Client: The target is a glutathione S-transferase domain protein from the Terrabacteria group.

Target sequence: MTEPLDRHAAGGLTFHLTPAEVWHRQANTDAYTPEAYPTDGFIHCTDGEANLLDVANRYYRADPRDYLVLDIDLSKVIAPVRYEDDNRIYPHIYGPLNPDAVVGIHRVKRDGNGAFVGVAGNG

Starting binder: MSEKKYKIHIIISVGSERIPFVIEADTEEELKEALKIVKKLAEKFEEFIEKNEELLKELLKDKNLLFMVAVFKGKKLINAFVVIFPPKRDY

Computed backbone of the complex, before any changes:
């Protein structure tokens, strides 16, 4: 049985995928919202790089834009964070993301067929 | 140019349909009074959800019903909270 970590984000690192242009367009703000935010009502995040690449290929492969991975320290996120899935892989952020919770930014590599194959700087 | 020191952004949404509100304040005391009202509205929204859960499940299916609040000092996010009726998601 897995204990829920619903109140804390101490040392918790999660990942968020976004087209680079969406992130860069908001570089001069102190609040980020992803492109799907108006539709979804929260920010999608994924724990674990392998899970993140799976999400990228399941949901974003058809979008030819360059994607970034934002490394998010959940302990620094101001808006409410909830794990809505039983396996605690997909935390949702219910509100704008304060950019000072982003502790790393990486490009996502694609192959000749458009598949996401890795995160730059990780190989 | 006429930016207030504090802003409360409220979004009430059903799926992709969103109704935004902005409340502005010049002082911390004005902000606190506005937040008392916003928190009371959020409590009423939560009561509405609780009283109508079966109806909302039928009407909304897999859509979210949200009352989302974000509080800014200038452009900096300083607080946020939500009342939510979420579907269970794999992602």
């Amino acid at each position: 049985m897995t204990e829920p970590l619903d109140r804390h984000a101490a040392g918790g690192l999660t990942f968020h995928l976004t087209p680079a242009e969406v992130w860069h367009r908001q570089a001069n703000t102190d609040a980020y919202t992803p492109e799907a935010y108006p539709t979804d009502g929260f920010i999608h995040c994924t724990d674990g790089e392998a899970n993140l690449l799976d999400v990228a290929n399941r949901y974003y492969r058809a979008d030819p834009r360059d994607y970034l991975v934002l490394d998010i320290d959940l302990s620094k996120v101001i808006a409410p964070v909830r794990y809505e899935d039983d396996n605690r892989i997909y935390p949702h952020i219910y509100g704008p993301l304060n950019p000072d919770a982003v502790v790393g930014i990486h490009r996502v590599k694609r192959d000749g067929n458009g598949a996401f194959v890795g995160v730059a700087g990780n190989g | 140019m006429s930016e207030k020191k504090y802003k409360i952004h409220i979004i009430i949404s059903v799926g992709s349909e969103r109704i935004p509100f902005v409340i502005e304040a010049d002082t911390e005391e004005e902000l606190k009074e506005a937040l008392k009202i916003v928190k009371k509205l959020a409590e009423k929204f939560e009561e509405f959800i609780e009283k109508n859960e079966e109806l909302l499940k039928e009407l909304l299916k897999d859509k979210n019903l949200l009352f989302m609040v974000a509080v800014f000092k200038g452009k900096k996010l300083i607080n946020a909270f939500v009342v939510i009726f979420p579907p269970k998601r794999d992602y």

Consultant: All structures and binding effects here are inferred by computation, not observed.

Client: What happens with asparagine in place of the binder's Met68, tryptophan in place of Leu77 and valine in place of Ile78?

Consultant: Predicted binding is greatly reduced, and no reliable pose emerges. In the starting binder, Met68 lies against the target's Tyr37, Gly41 and Tyr94, and Leu77 against its Ile78 and Pro96. Shortening one strand side chain while enlarging another may spoil that fit, but the edits cannot be separated.

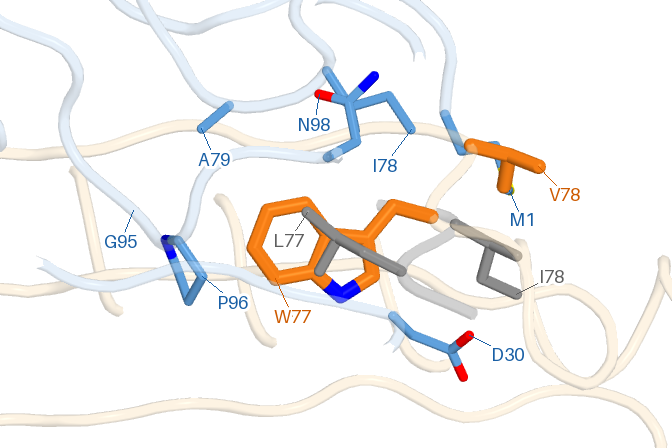
Tryptophan in place of Leu77 and valine in place of Ile78 near the target's Ile78 and Pro96, with old side chains gray, new ones orange and target residues blue. These views use one predicted model apiece and draw its polar contacts as dashes; the description keeps to bonds found in a majority of the models.

Client: And valine in place of Arg18?

Consultant: Predicted binding is essentially unchanged. Arg18 rests on the target's Pro38 and hydrogen-bonds to its backbone, whereas valine only grazes it. That bond seems dispensable, though the parent sequence keeps arginine.

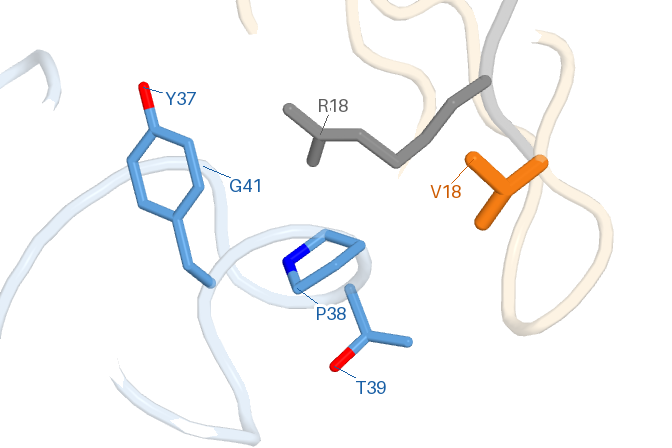
Valine in place of Arg18, with the target's Tyr37, Pro38 and Thr39.

Client: How about threonine in place of Ser16, leucine in place of Ile78 and isoleucine in place of Val82?

Consultant: This mutant is far inferior by the score. Binder position 16 loosens its contact with the target's Thr39, while position 78 remains marginal. Val82 sits against the target's Pro80 and Tyr94, but isoleucine keeps only Tyr94. The larger side chain may fit poorly, though it is not tested alone.

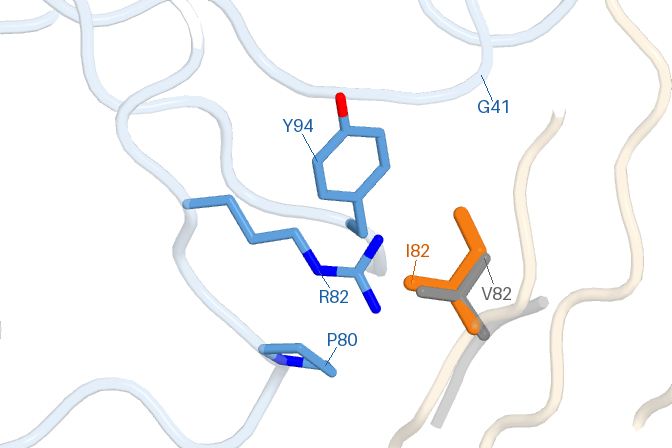
Isoleucine in place of Val82, with the target's Pro80 and Tyr94.

Client: What about threonine in place of Arg18, proline in place of Met68 and valine in place of Ala70?

Consultant: They are predicted to be very harmful, leaving no dependable pose. Proline lacks the backbone hydrogen that strand pairing uses, so it could disrupt the binder's third strand. Valine also adds bulk where Ala70 meets the target's Pro96. Either could contribute.

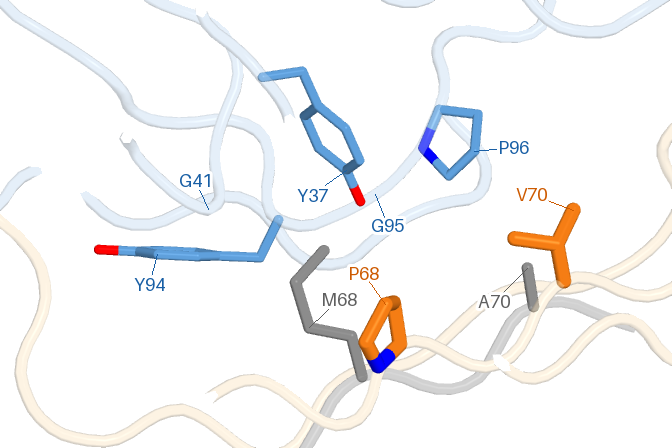
Proline in place of Met68 and valine in place of Ala70, with the target's Tyr37, Tyr94 and Pro96.

Client: What does tryptophan in place of Phe72 do?

Consultant: It is predicted to strengthen binding, and this mutant becomes the parent sequence. Both rings lie on the target's Ala31, but the pose shifts. The binder's Leu66 gains contact with the target's Asp40, Ile84 reaches Phe42, and Tyr91 adds a backbone hydrogen bond with His44. The Arg18 hydrogen bond goes, as do the contacts of Met68 with Tyr94 and Val82 with Pro80. The broader ring may seat the binder more favorably overall.

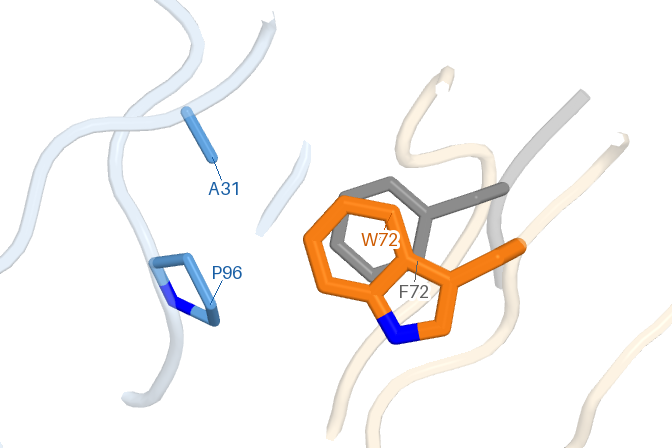
Tryptophan in place of Phe72, with the target's Ala31 and Pro96.

Client: And arginine in place of Leu66, methionine in place of Val82 and alanine in place of Pro86?

Consultant: Predicted binding is sharply reduced. In a shifted pose, Arg66 hydrogen-bonds to the target's backbone at Asp40 and Gly41, Met82 spreads across its Pro80, Arg82 and Tyr94, and Ala86 brushes its Glu84. However, Met68 leaves the target's Tyr37, and the binder's Ile84 and Lys88 leave Phe42. The new contacts apparently fail to compensate.

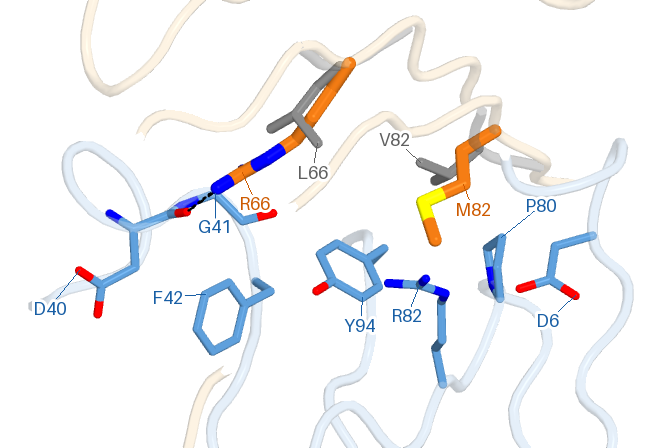
Methionine in place of Val82 and arginine in place of Leu66 near the target's Asp40, Gly41 and Tyr94, with the old binder laid onto the new pose.

Client: What comes of methionine in place of Leu77, isoleucine in place of Val82 and glutamate in place of Lys88?

Consultant: The mutant is much inferior by the score. It docks differently, with position 77 trading the target's Ile78 and Pro96 for His8 and Pro80. Ile82 still touches the target's Tyr94, but Glu88 loses the contacts lysine makes with Phe42 and His92. Reversing that loop charge may matter, although no edit is isolated.

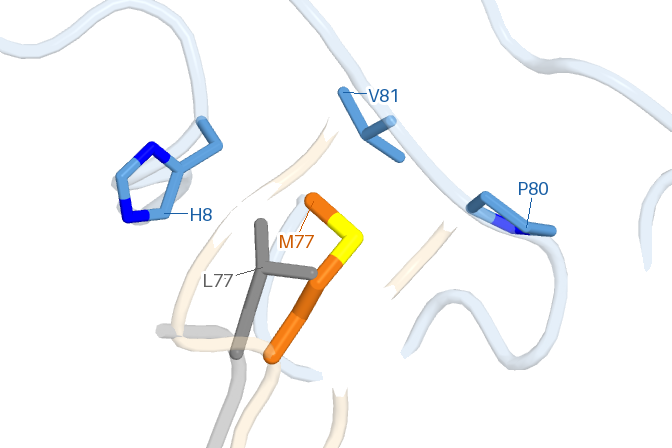
Methionine in place of Leu77 near the target's His8 and Pro80, with the old binder laid onto the new pose.

Client: What about methionine in place of Val82 alone?

Consultant: It is predicted to weaken binding greatly. Valine touches the target's Tyr94, and methionine adds Pro80 and Arg82. But the pose shifts, taking the binder's Leu66 off the target's Asp40 and Gly41, and Met68 off Tyr37. A long side chain here seems to displace the neighboring strand from its site, which could also explain the earlier mutant carrying this edit.

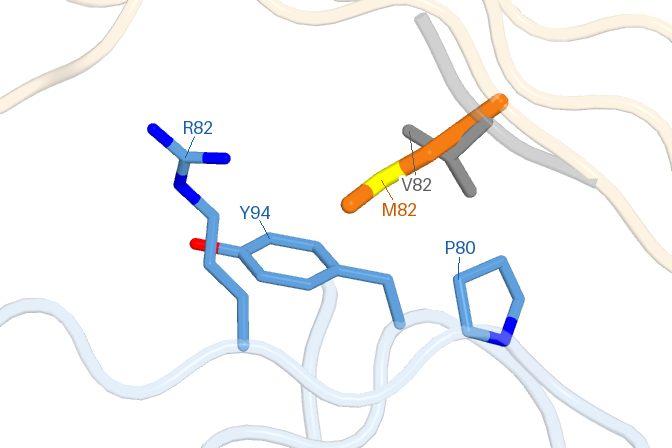
Methionine in place of Val82 near the target's Pro80, Arg82 and Tyr94, with the old binder laid onto the new pose.

Client: And glutamate in place of Tyr91?

Consultant: That edit is predicted to be very harmful. Tyr91, the binder's last residue, nestles among the target's His44, Val55, Tyr59, Tyr60 and Tyr90. It hydrogen-bonds to Tyr60 and has backbone hydrogen bonds with His44 and His92. Glutamate holds no lasting contact, and the pose moves. This largely aromatic pocket probably needs a ring to fill it.

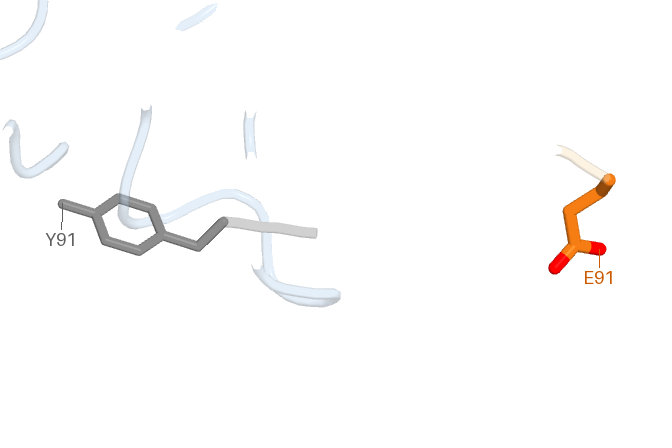
Glutamate in place of Tyr91, with the old binder laid onto the new pose and no target residue close enough to draw.

Client: How does glutamine in place of Tyr91 fare?

Consultant: Predicted binding is again greatly reduced. Glutamine also loses the pocket contacts, and the pose shifts. Since it is neutral, charge alone cannot explain these losses, and the missing tyrosine ring is the likelier cause.

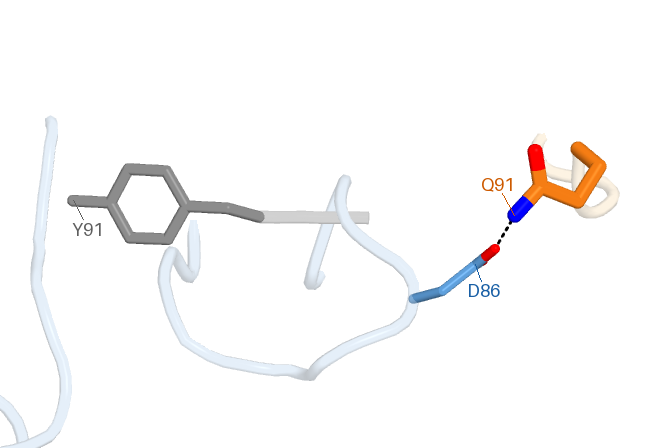
Glutamine in place of Tyr91 near the target's Asp86, with the old binder laid onto the new pose.

Client: What about isoleucine in place of Leu66, arginine in place of Ala80 and arginine in place of Tyr91?

Consultant: This mutant is far inferior by the score, with no trustworthy pose. Losing tyrosine could suffice, judging by the single edits. Arginine may also be too large where the binder's Ala80 meets the target's Ala79, and the effect of Ile66 is unknown.

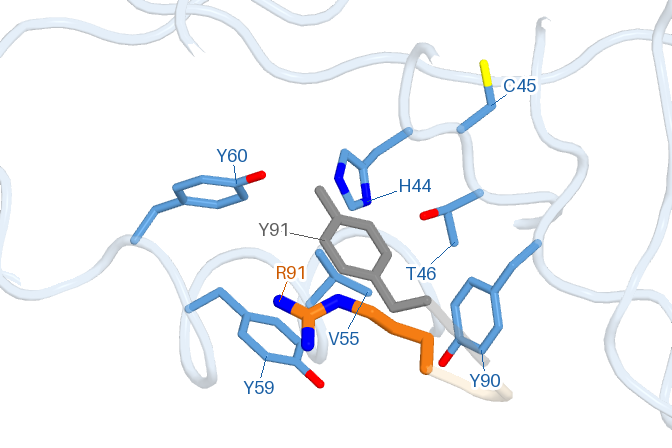
Arginine in place of Tyr91 near the target's His44, Tyr59 and Tyr60, with the mutant laid onto the earlier design's pose.

Client: And phenylalanine in place of Leu77, proline in place of Asp90 and glutamine in place of Tyr91?

Consultant: Together they are predicted to weaken binding severely. Phe77 keeps the target's Ile78 and Pro96 and adds Ala31, but the binder's tail lets go as the pose shifts. Pro90 loses the backbone hydrogen bond with the target's His92, and Gln91 makes no stable contact. The glutamine is costly even alone, so phenylalanine cannot be judged.

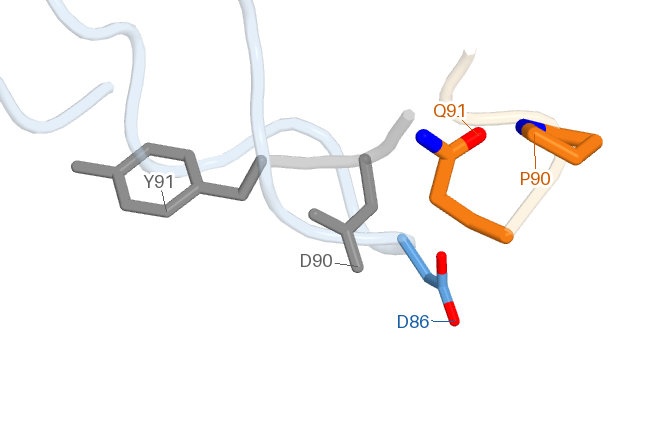
Glutamine in place of Tyr91 and proline in place of Asp90 near the target's Asp86, with the old binder laid onto the new pose.

Client: What of serine in place of Met68, leucine in place of Ile78 and glutamine in place of Tyr91?

Consultant: Predicted binding is much reduced, and the placement is uncertain. Besides removing the tyrosine, this mutant has a very short side chain where Met68 reaches the target's Tyr37, which may compound the loss. The binder's Ile78 hardly touches the target to begin with.

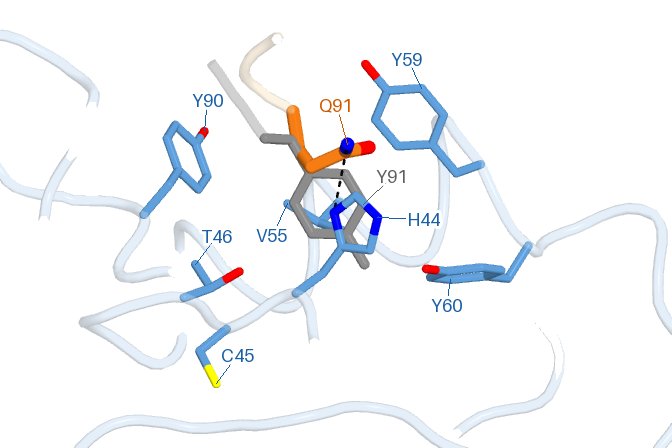
Glutamine in place of Tyr91, with the target's His44, Val55, Tyr59 and Tyr60.

Client: How about arginine in place of Leu66, proline in place of Lys76 and phenylalanine in place of Ala80?

Consultant: The combination is predicted to be very harmful, and yields no credible pose. Lys76 only skims the target's Asp30, but proline could distort the binder's fourth strand, and phenylalanine could crowd the target's Ala79. Arginine's own effect cannot be read from this.

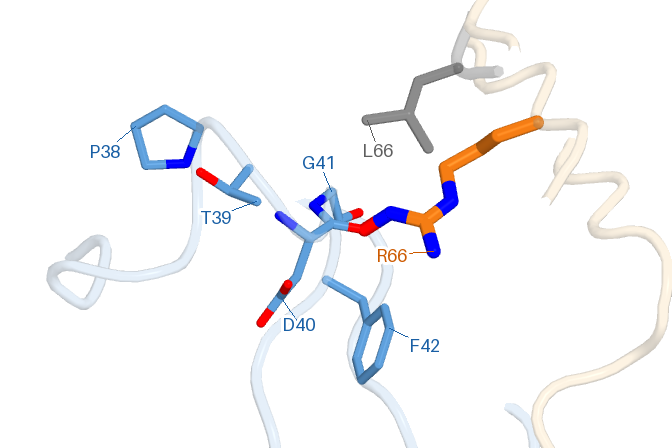
Arginine in place of Leu66, with the target's Thr39, Asp40 and Gly41.

Client: And glutamate in place of His9, lysine in place of Glu53 and glutamine in place of Met68?

Consultant: This mutant is superior by the score and becomes the parent sequence. Binder positions 9 and 53, in a strand and a helix, have no persistent target contact before or after. Gln68 exchanges methionine's contact with the target's Tyr37 for a hydrogen bond to the Gly41 backbone, and Val82 regains the target's Pro80. Glutamine offers similar reach with a polar tip, which plausibly suits exposed backbone, though the other edits may contribute.

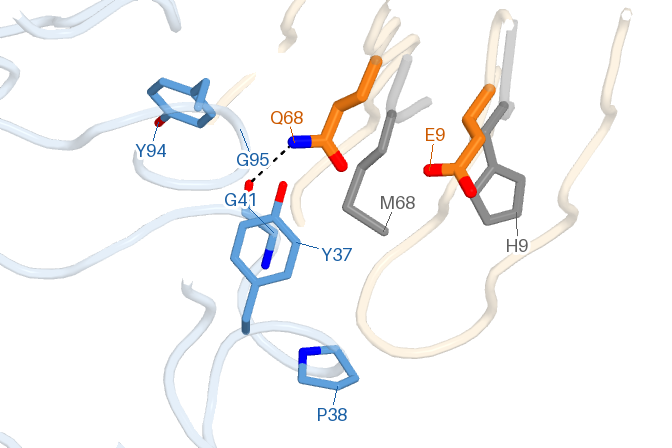
Glutamine in place of Met68 and glutamate in place of His9, with the target's Tyr37, Gly41 and Tyr94.

Client: What about valine in place of Ala25, arginine in place of Leu66 and valine in place of Ile84?

Consultant: Predicted binding is improved, and all three edits are kept. Arg66 retains leucine's contact with the target's Gly41, gives up Tyr94 and hydrogen-bonds to the Thr39 backbone. Val84 stays on Tyr94 but releases the target's Arg82, which now has a backbone hydrogen bond with the binder's Val82. Position 25 stays clear of the target. No edit earns sole credit, but the earlier losses with Arg66 may reflect its accompanying edits or the different parent sequence.

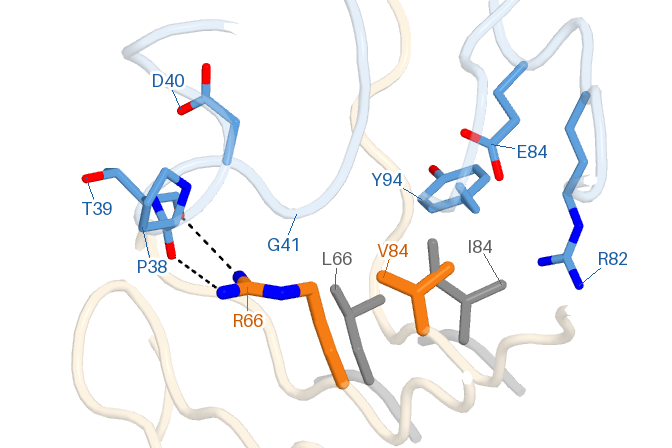
Arginine in place of Leu66 and valine in place of Ile84, with the target's Thr39, Gly41, Arg82 and Tyr94.

Client: Which design is best overall?

Consultant: That last mutant is far superior to the start by the score, and its interface is confidently predicted. It carries Glu9, Val25, Lys53, Arg66, Gln68, Trp72 and Val84.

Final binder: MSEKKYKIEIIISVGSERIPFVIEVDTEEELKEALKIVKKLAEKFEEFIEKNKELLKELLKDKNLRFQVAVWKGKKLINAFVVVFPPKRDY

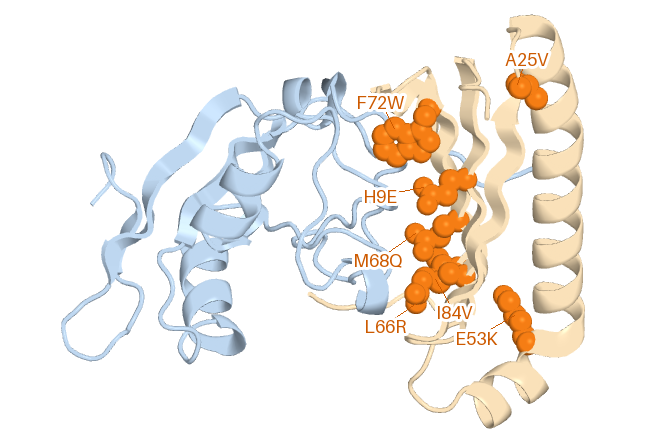
The whole final complex, with the target pale blue, the binder pale orange and side chains that differ from the start as orange spheres.

Client: What does this target want from a binder?

Consultant: The predictions favor tyrosine at binder position 91, filling the pocket around the target's His44, Tyr59 and Tyr60, with Asp90 and Lys88 holding the adjoining tail against its His92 and Phe42. They favor tryptophan at 72, which ends up on the target's Ala31 and Pro96, and compact valine at 82 against Pro80 and Tyr94.

With less certainty, they favor long polar side chains at binder positions 66 and 68 to bond with the target's backbone at Thr39 and Gly41, and modest nonpolar ones at 77, 80 and 84. Position 18 tolerates valine as well as arginine.

They argue against glutamate or glutamine at 91 and methionine at 82. Prolines in the contacting strands and bulky residues at 80 also look risky, though they appear only alongside other edits.